Shaping a minibinder for a Bacteriovoracales oxidoreductase domain

The target is an oxidoreductase molybdopterin-binding domain-containing protein from Bacteriovoracales, possibly a single domain of it: MKTLVLSLALFGISAFAQIPRQKIKIMNQRLHKELKVVKVDYFTNIPSEEFYFVDPYQKNKKNKALAFSLENLFKHFAPDAKSVKLTAINLYQVIIQRNTERAKTTYVMYKQDGNWMENSDLGPLRVIRKGLGIIPNDKITKEGIDWIWMINEISFIYE

The starting binder is a 66-residue miniprotein: MEEILKLLRELVKKPGPFKIEYEVGPEIIIIFVISKETGKLLDAYQLRNNPEHIKKHIKYLKEKLQ

A model of the two together, with the target as the first chain:
């Protein structure tokens, strides 16, 4: 039944198109070079967890994140790095220090409610924090300084 | 800051197919561009609160969203 096999191949092409096209650059400052360029599905290789969070940027909607901890990000790419610089497609950047109390609850989300995140979901990668409830409106811009979204570059810093 | 708030209010009032939402804090400003037709987020910006950078970005948005 060659037609069935061809149909499965076409579904494979369609499923591949589901993955966000935006590539994420992984950098190492000590080596002054690019380590890897990946699509978001690469991050399924990092130990991750599912949990709910209240999203202040989606009107406090409760969403289910599939996300990996900042610590697991370091362990996977740069076990000896001290901090990570995250860059968004619009060039907003944050540096997040490893091993702080804040960092222990900081996660990188790559799926929301079982789906890859498009730009309209602030994807392909987004920082969130685990264990927070509703963030008051007058505190969103302070808490959200390191809730960077639309990340397309991850750069590890050893200094 | 008063000039930036005036520019943001002008951007929000601009007629057209886009809805602009913003939040202003001491360290960052957040701007969302939303389709009036679909309600979908089309673009989103986190900007450090640097007056010249913010003015440049608002001018860019005024031109882009015409």

The site brings together the target's Tyr57, Tyr92, Ile145 and Trp149, with polar groups around Asn90 and Gln93. The binder meets it mainly with its second and third strands. All the structures and effects here are model predictions, untested by experiment. We compare each variant with the template, the best design so far, which at first is the starting binder.

We begin with I30V and R48K together, a pair predicted to be damaging. In the template, Ile30 on the second strand rests against the target's Tyr57 and Trp149, while Arg48 on the third lies against Tyr92 and hydrogen-bonds to the backbone of Gln93. The variant has no reliable binding pose. Valine may fall short of the rings, or lysine may be a poor substitute for arginine's flat guanidinium group; we cannot tell which.

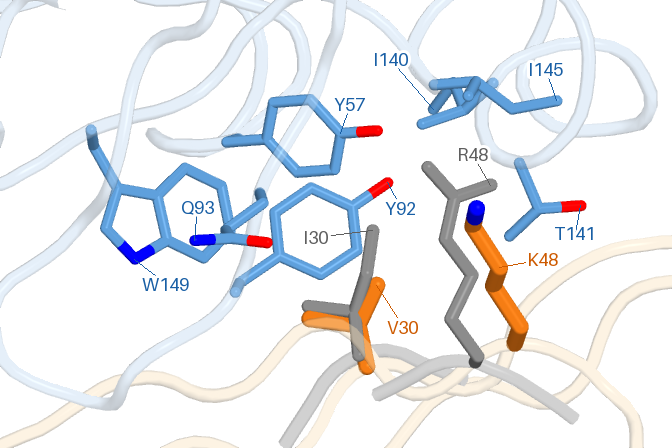
I30V and R48K near the target's Tyr57, Tyr92, Gln93 and Trp149, with old side chains gray, new ones orange and target residues blue. In every panel, a dashed line is a polar contact in that particular model; some don't hold up in repeat predictions, and the text doesn't count them.

Q46E is predicted to be severely damaging. The binder's Gln46, on the third strand, lies against the target's Tyr92 and Trp149 and hydrogen-bonds to the backbone of Gly144 and Trp147. With glutamate, the model finds no convincing complex. The shape is almost unchanged, so the likely trouble is chemical: a hydrogen-bond donor is lost, and a negative charge enters a sheltered spot.

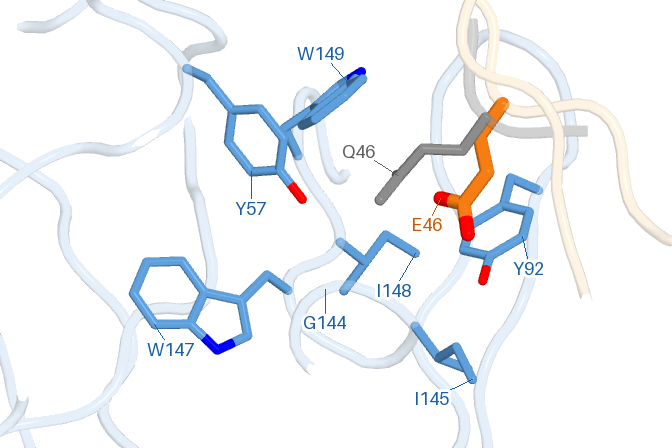
Q46E laid onto the template's pose, with the target's Tyr92, Gly144, Trp147 and Trp149.

For A44I, the predicted effect is damaging. The binder's Ala44, on the same strand, touches the target's Trp149 and uses its own backbone to hydrogen-bond to Asn90. Isoleucine leaves the pose uncertain, perhaps because a branched side chain keeps the strand from approaching so closely.

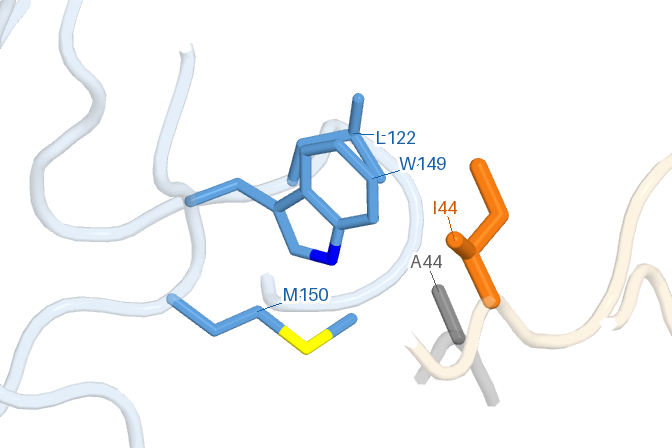
A44I beside the target's Leu122, Trp149 and Met150.

L47W is predicted to be tolerated, with no real change. The binder's Leu47 only grazes the target's Tyr92, and tryptophan does the same. Neighbouring side chains on a strand point in opposite directions, so this one probably faces away from the site. The template keeps leucine.

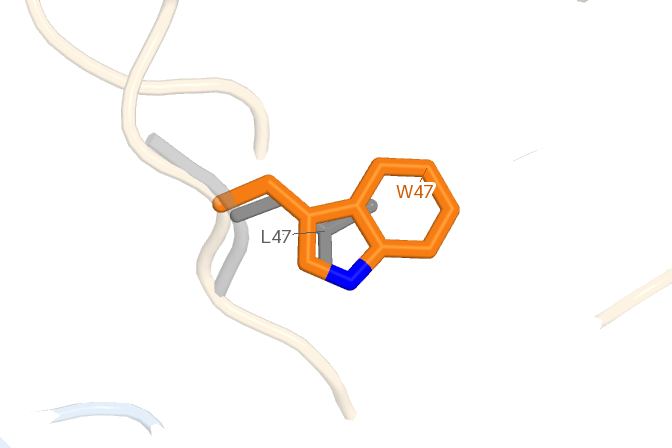
L47W, with no target residue close enough to draw.

At the same position, L47H comes out as damaging in the prediction, and the binder cannot be placed with confidence. Losing leucine's faint touch on the target's Tyr92 hardly explains that. Since tryptophan is accepted, the binder's own fold may prefer something more hydrophobic than histidine here.

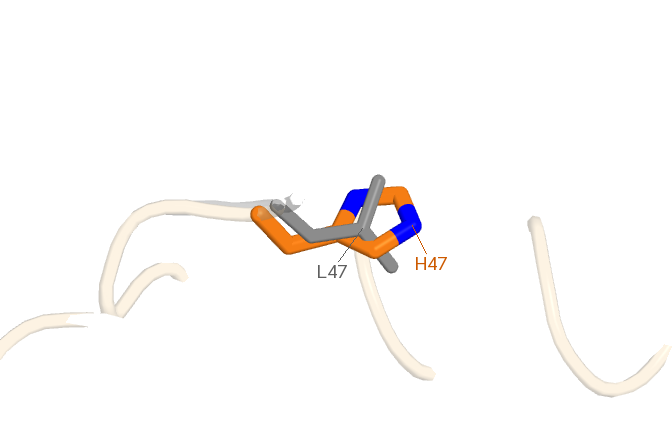
L47H laid onto the template's pose, with no target residue near enough to show.

Now we combine E27K and R48E, which are predicted to be highly damaging. The binder's Glu27 sits in a loop against the target's Ile145, and Arg48 engages Tyr92 and Gln93. Both charges are reversed, and no dependable pose remains. Glutamate cannot donate a hydrogen bond to a backbone carbonyl as arginine can, but either swap could be responsible.

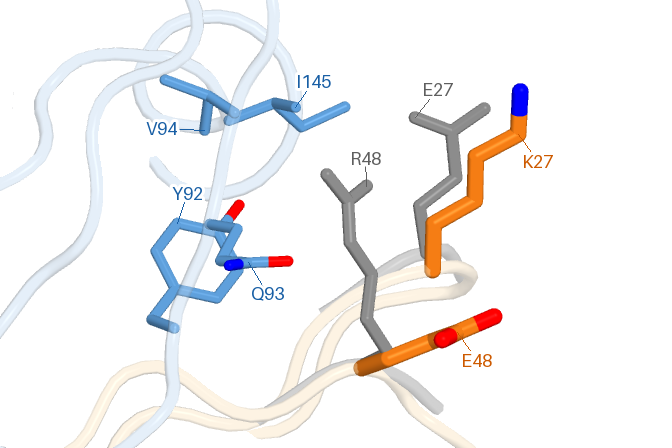
E27K and R48E with the target's Tyr92, Gln93 and Ile145.

Heavy damage is the prediction for I28V with L41Y. The binder's Ile28, on the second strand, nestles among the target's Tyr92, Thr141 and Ile145, and Leu41, in a loop, leans on Ser120 and Leu122. The variant fails to dock convincingly. Valine may leave a gap at one spot, tyrosine may crowd the other, or both.

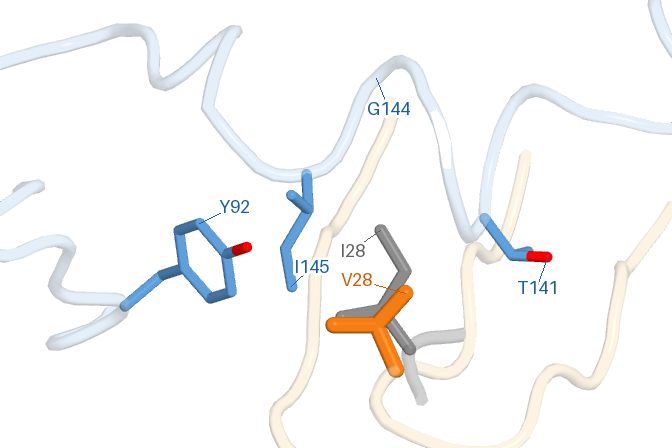
I28V among the target's Tyr92, Thr141, Gly144 and Ile145.

The pair E21Y and L41F is predicted to be very damaging. Glu21, on the binder's first strand, just brushes the target's Lys59, so tyrosine removes a potentially helpful charge. Phenylalanine puts a rigid ring where Leu41 meets the target's Ser120 and Leu122. The pose becomes unreliable, and we cannot divide the blame.

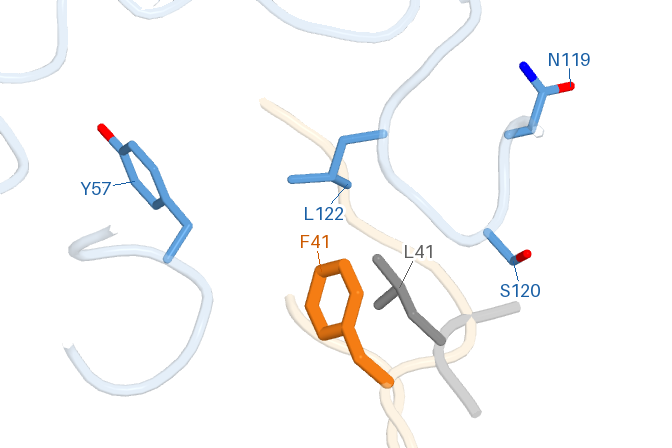
L41F with the target's Tyr57, Asn119, Ser120 and Leu122.

With H53A, we have a swap predicted to be tolerated, leaving things much as they were. His53 lies in the binder's second helix and has no consistent contact with the target in this template. Nor does alanine, and the histidine stays.

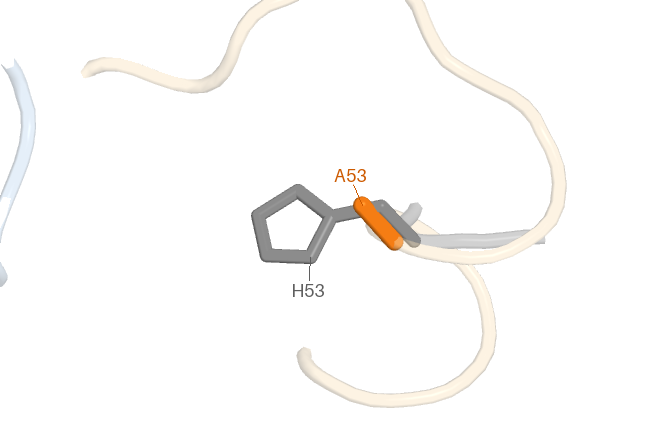
H53A, with no target residue within drawing distance.

A44Y is predicted to be strongly damaging. The binder's Ala44 sits close against the target's Trp149, with its backbone bonded to Asn90, and tyrosine leaves no trustworthy pose. Isoleucine does harm here and the larger tyrosine does more, which suggests there is room only for a small side chain.

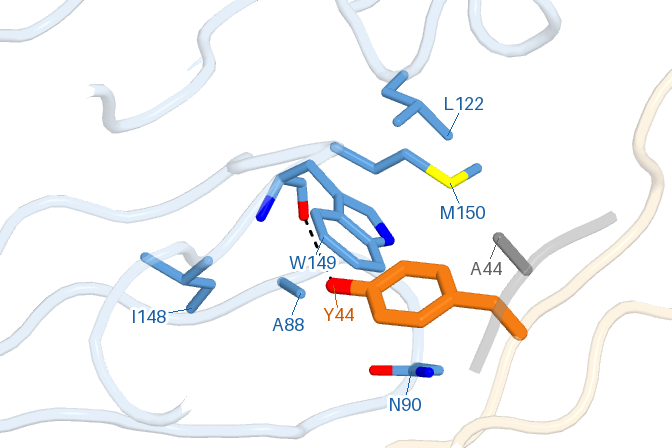
A44Y near the target's Asn90, Leu122, Trp149 and Met150.

For Q46Y, the model predicts a deeply damaging effect and settles on no clear complex. An aromatic ring might seem at home beside the target's Tyr92 and Trp149, but it probably cannot reproduce glutamine's bonds to the backbone of Gly144 and Trp147. Taken with the glutamate result, this suggests that the spot needs both glutamine's size and its neutral amide.

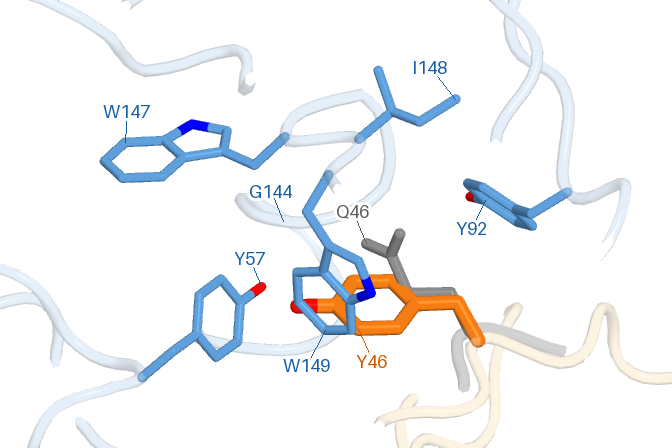
Q46Y laid onto the template's pose, among the target's Tyr57, Tyr92, Gly144, Trp147 and Trp149.

Next come L42I and D43N, predicted together to be advantageous. Both lie on the binder's third strand, where neither original residue has a lasting target contact. Ile42 still has none, and Asn43 lightly touches the target's Met150. Elsewhere, the binder's Glu23 now meets the target's Thr141, and its Tyr60 meets Asn90. Isoleucine's liking for strands or the loss of a charge might help seat the binder, though neither is tested alone. This variant becomes the template.

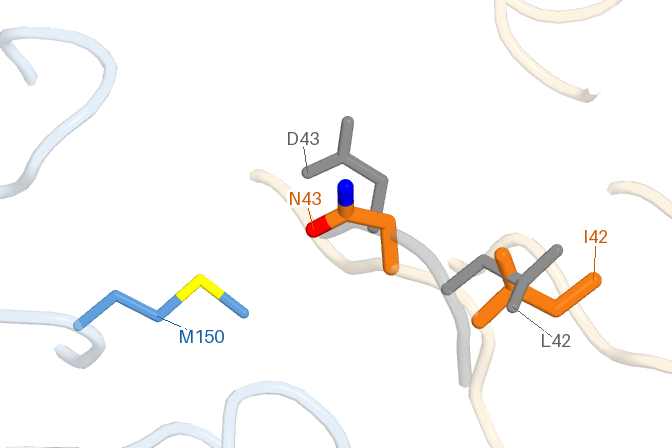
L42I and D43N next to the target's Met150.

On this template, E27Y with L41F is predicted to be severely damaging. Rings replace the binder's Glu27, against the target's Ile145, and Leu41, against Ser120 and Leu122, and confidence in the pose is lost. Every variant with a ring at position 41 has fared badly, which hints at crowding, although each carries a second swap.

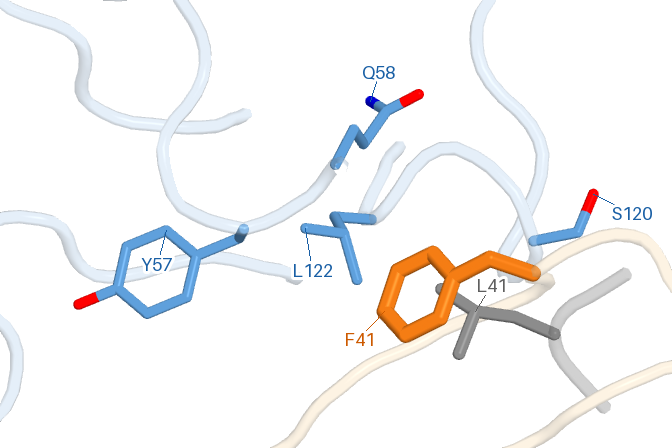
L41F laid onto the template's pose, with the target's Tyr57, Gln58, Ser120 and Leu122.

Y45V and R48Y together give a prediction of major damage. The binder's Tyr45, on the third strand, now only skims the target's Asn90 and Trp149, while Arg48 still holds Tyr92 and the Gln93 backbone. No credible pose emerges. Tyrosine at 48 may be unable to make that hydrogen bond, but shrinking residue 45 could also unsettle the binder.

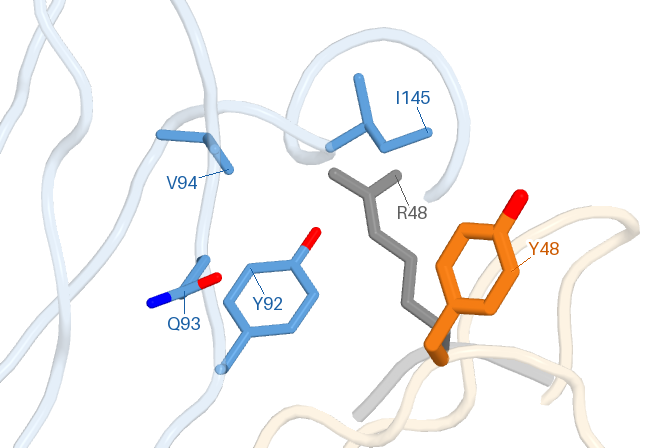
R48Y with the target's Tyr92, Gln93, Val94 and Ile145.

P15S is predicted to be advantageous. Position 15, at the end of the binder's first helix, makes no persistent target contact as proline or serine, yet the interface shifts. The binder's Glu21 gains a salt bridge to the target's Lys59, and its Glu23 and Ile30 reach Ile140. In exchange, Glu23 leaves the target's Thr141, Phe32 leaves Trp149 and Tyr60 leaves Asn90. The effect looks indirect, perhaps through a less constrained backbone. We carry this variant forward as the template.

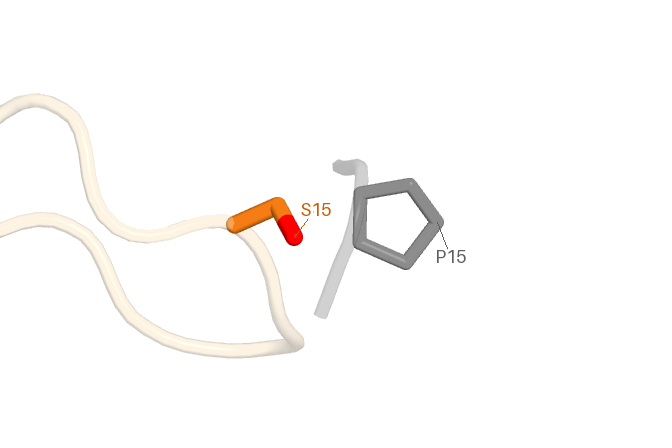
P15S, with the old binder laid onto the new pose and no target residue close enough to draw.

P26E with R48H is predicted to be strongly advantageous. Position 26, in a binder loop, stays clear of the target before and after. His48 keeps arginine's contact with the target's Tyr92 and its hydrogen bond to the Gln93 backbone. The binder's Ile28 adds a contact with the target's Gly144, and its His53 now bonds to the backbone of Asn90 and rests on Leu91, while Glu23 and Ile30 lose Ile140. Histidine, compact and still a donor, may let the second helix draw closer, but removing the proline may matter too. Both swaps are kept.

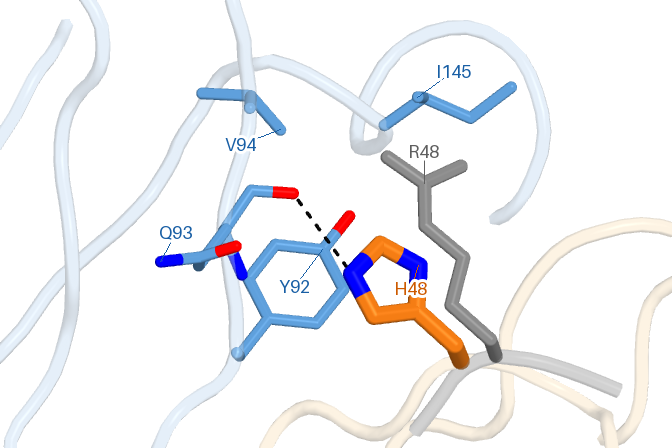
R48H with the target's Tyr92, Gln93, Val94 and Ile145.

That variant is the best overall. It carries P15S, P26E, L42I, D43N and R48H, and is predicted to be far better than the start, with a confidently modelled interface: MEEILKLLRELVKKSGPFKIEYEVGEEIIIIFVISKETGKLINAYQLHNNPEHIKKHIKYLKEKLQ

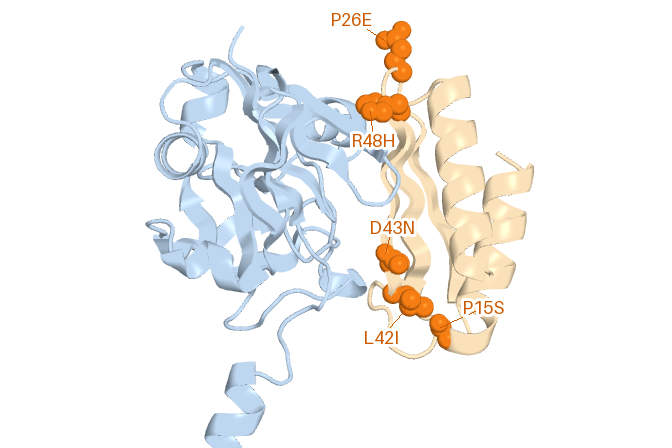
The whole final complex, with the target pale blue, the binder pale orange and the side chains that differ from the start as orange spheres.

So what does this target want from a binder? The predictions favor a close-fitting third strand, and the clearest evidence concerns two binder positions. At 46, they favor glutamine over an acid or a ring; in the final model it lies against the target's Tyr92 and Trp149 and bonds to Gly144 and Asn90. At 44, they favor a small side chain, with alanine touching the target's Trp149 and now bonding to it through its backbone.

Around that centre, the favored binder covers the target's Tyr57, Tyr92, Ile145 and Trp149 with Ile28, Ile30 and Phe32, and meets Leu122 with Leu41. At 48, it has a flat hydrogen-bond donor, histidine or arginine, for the target's Tyr92 and Gln93. Paired swaps caution, less firmly, against valine at 28 or 30, rings at 41, replacing Glu27 with lysine or tyrosine, and lysine, glutamate or tyrosine at 48. Position 47 seems best kept hydrophobic.

The final model also sets the binder's His53, Lys56, His57 and Tyr60 along the target's Ile89 to Tyr92, so His53, dispensable at the start, now looks worth keeping. And since every predicted gain includes a swap with no direct target contact, the predictions also favor exploring the residues behind the interface.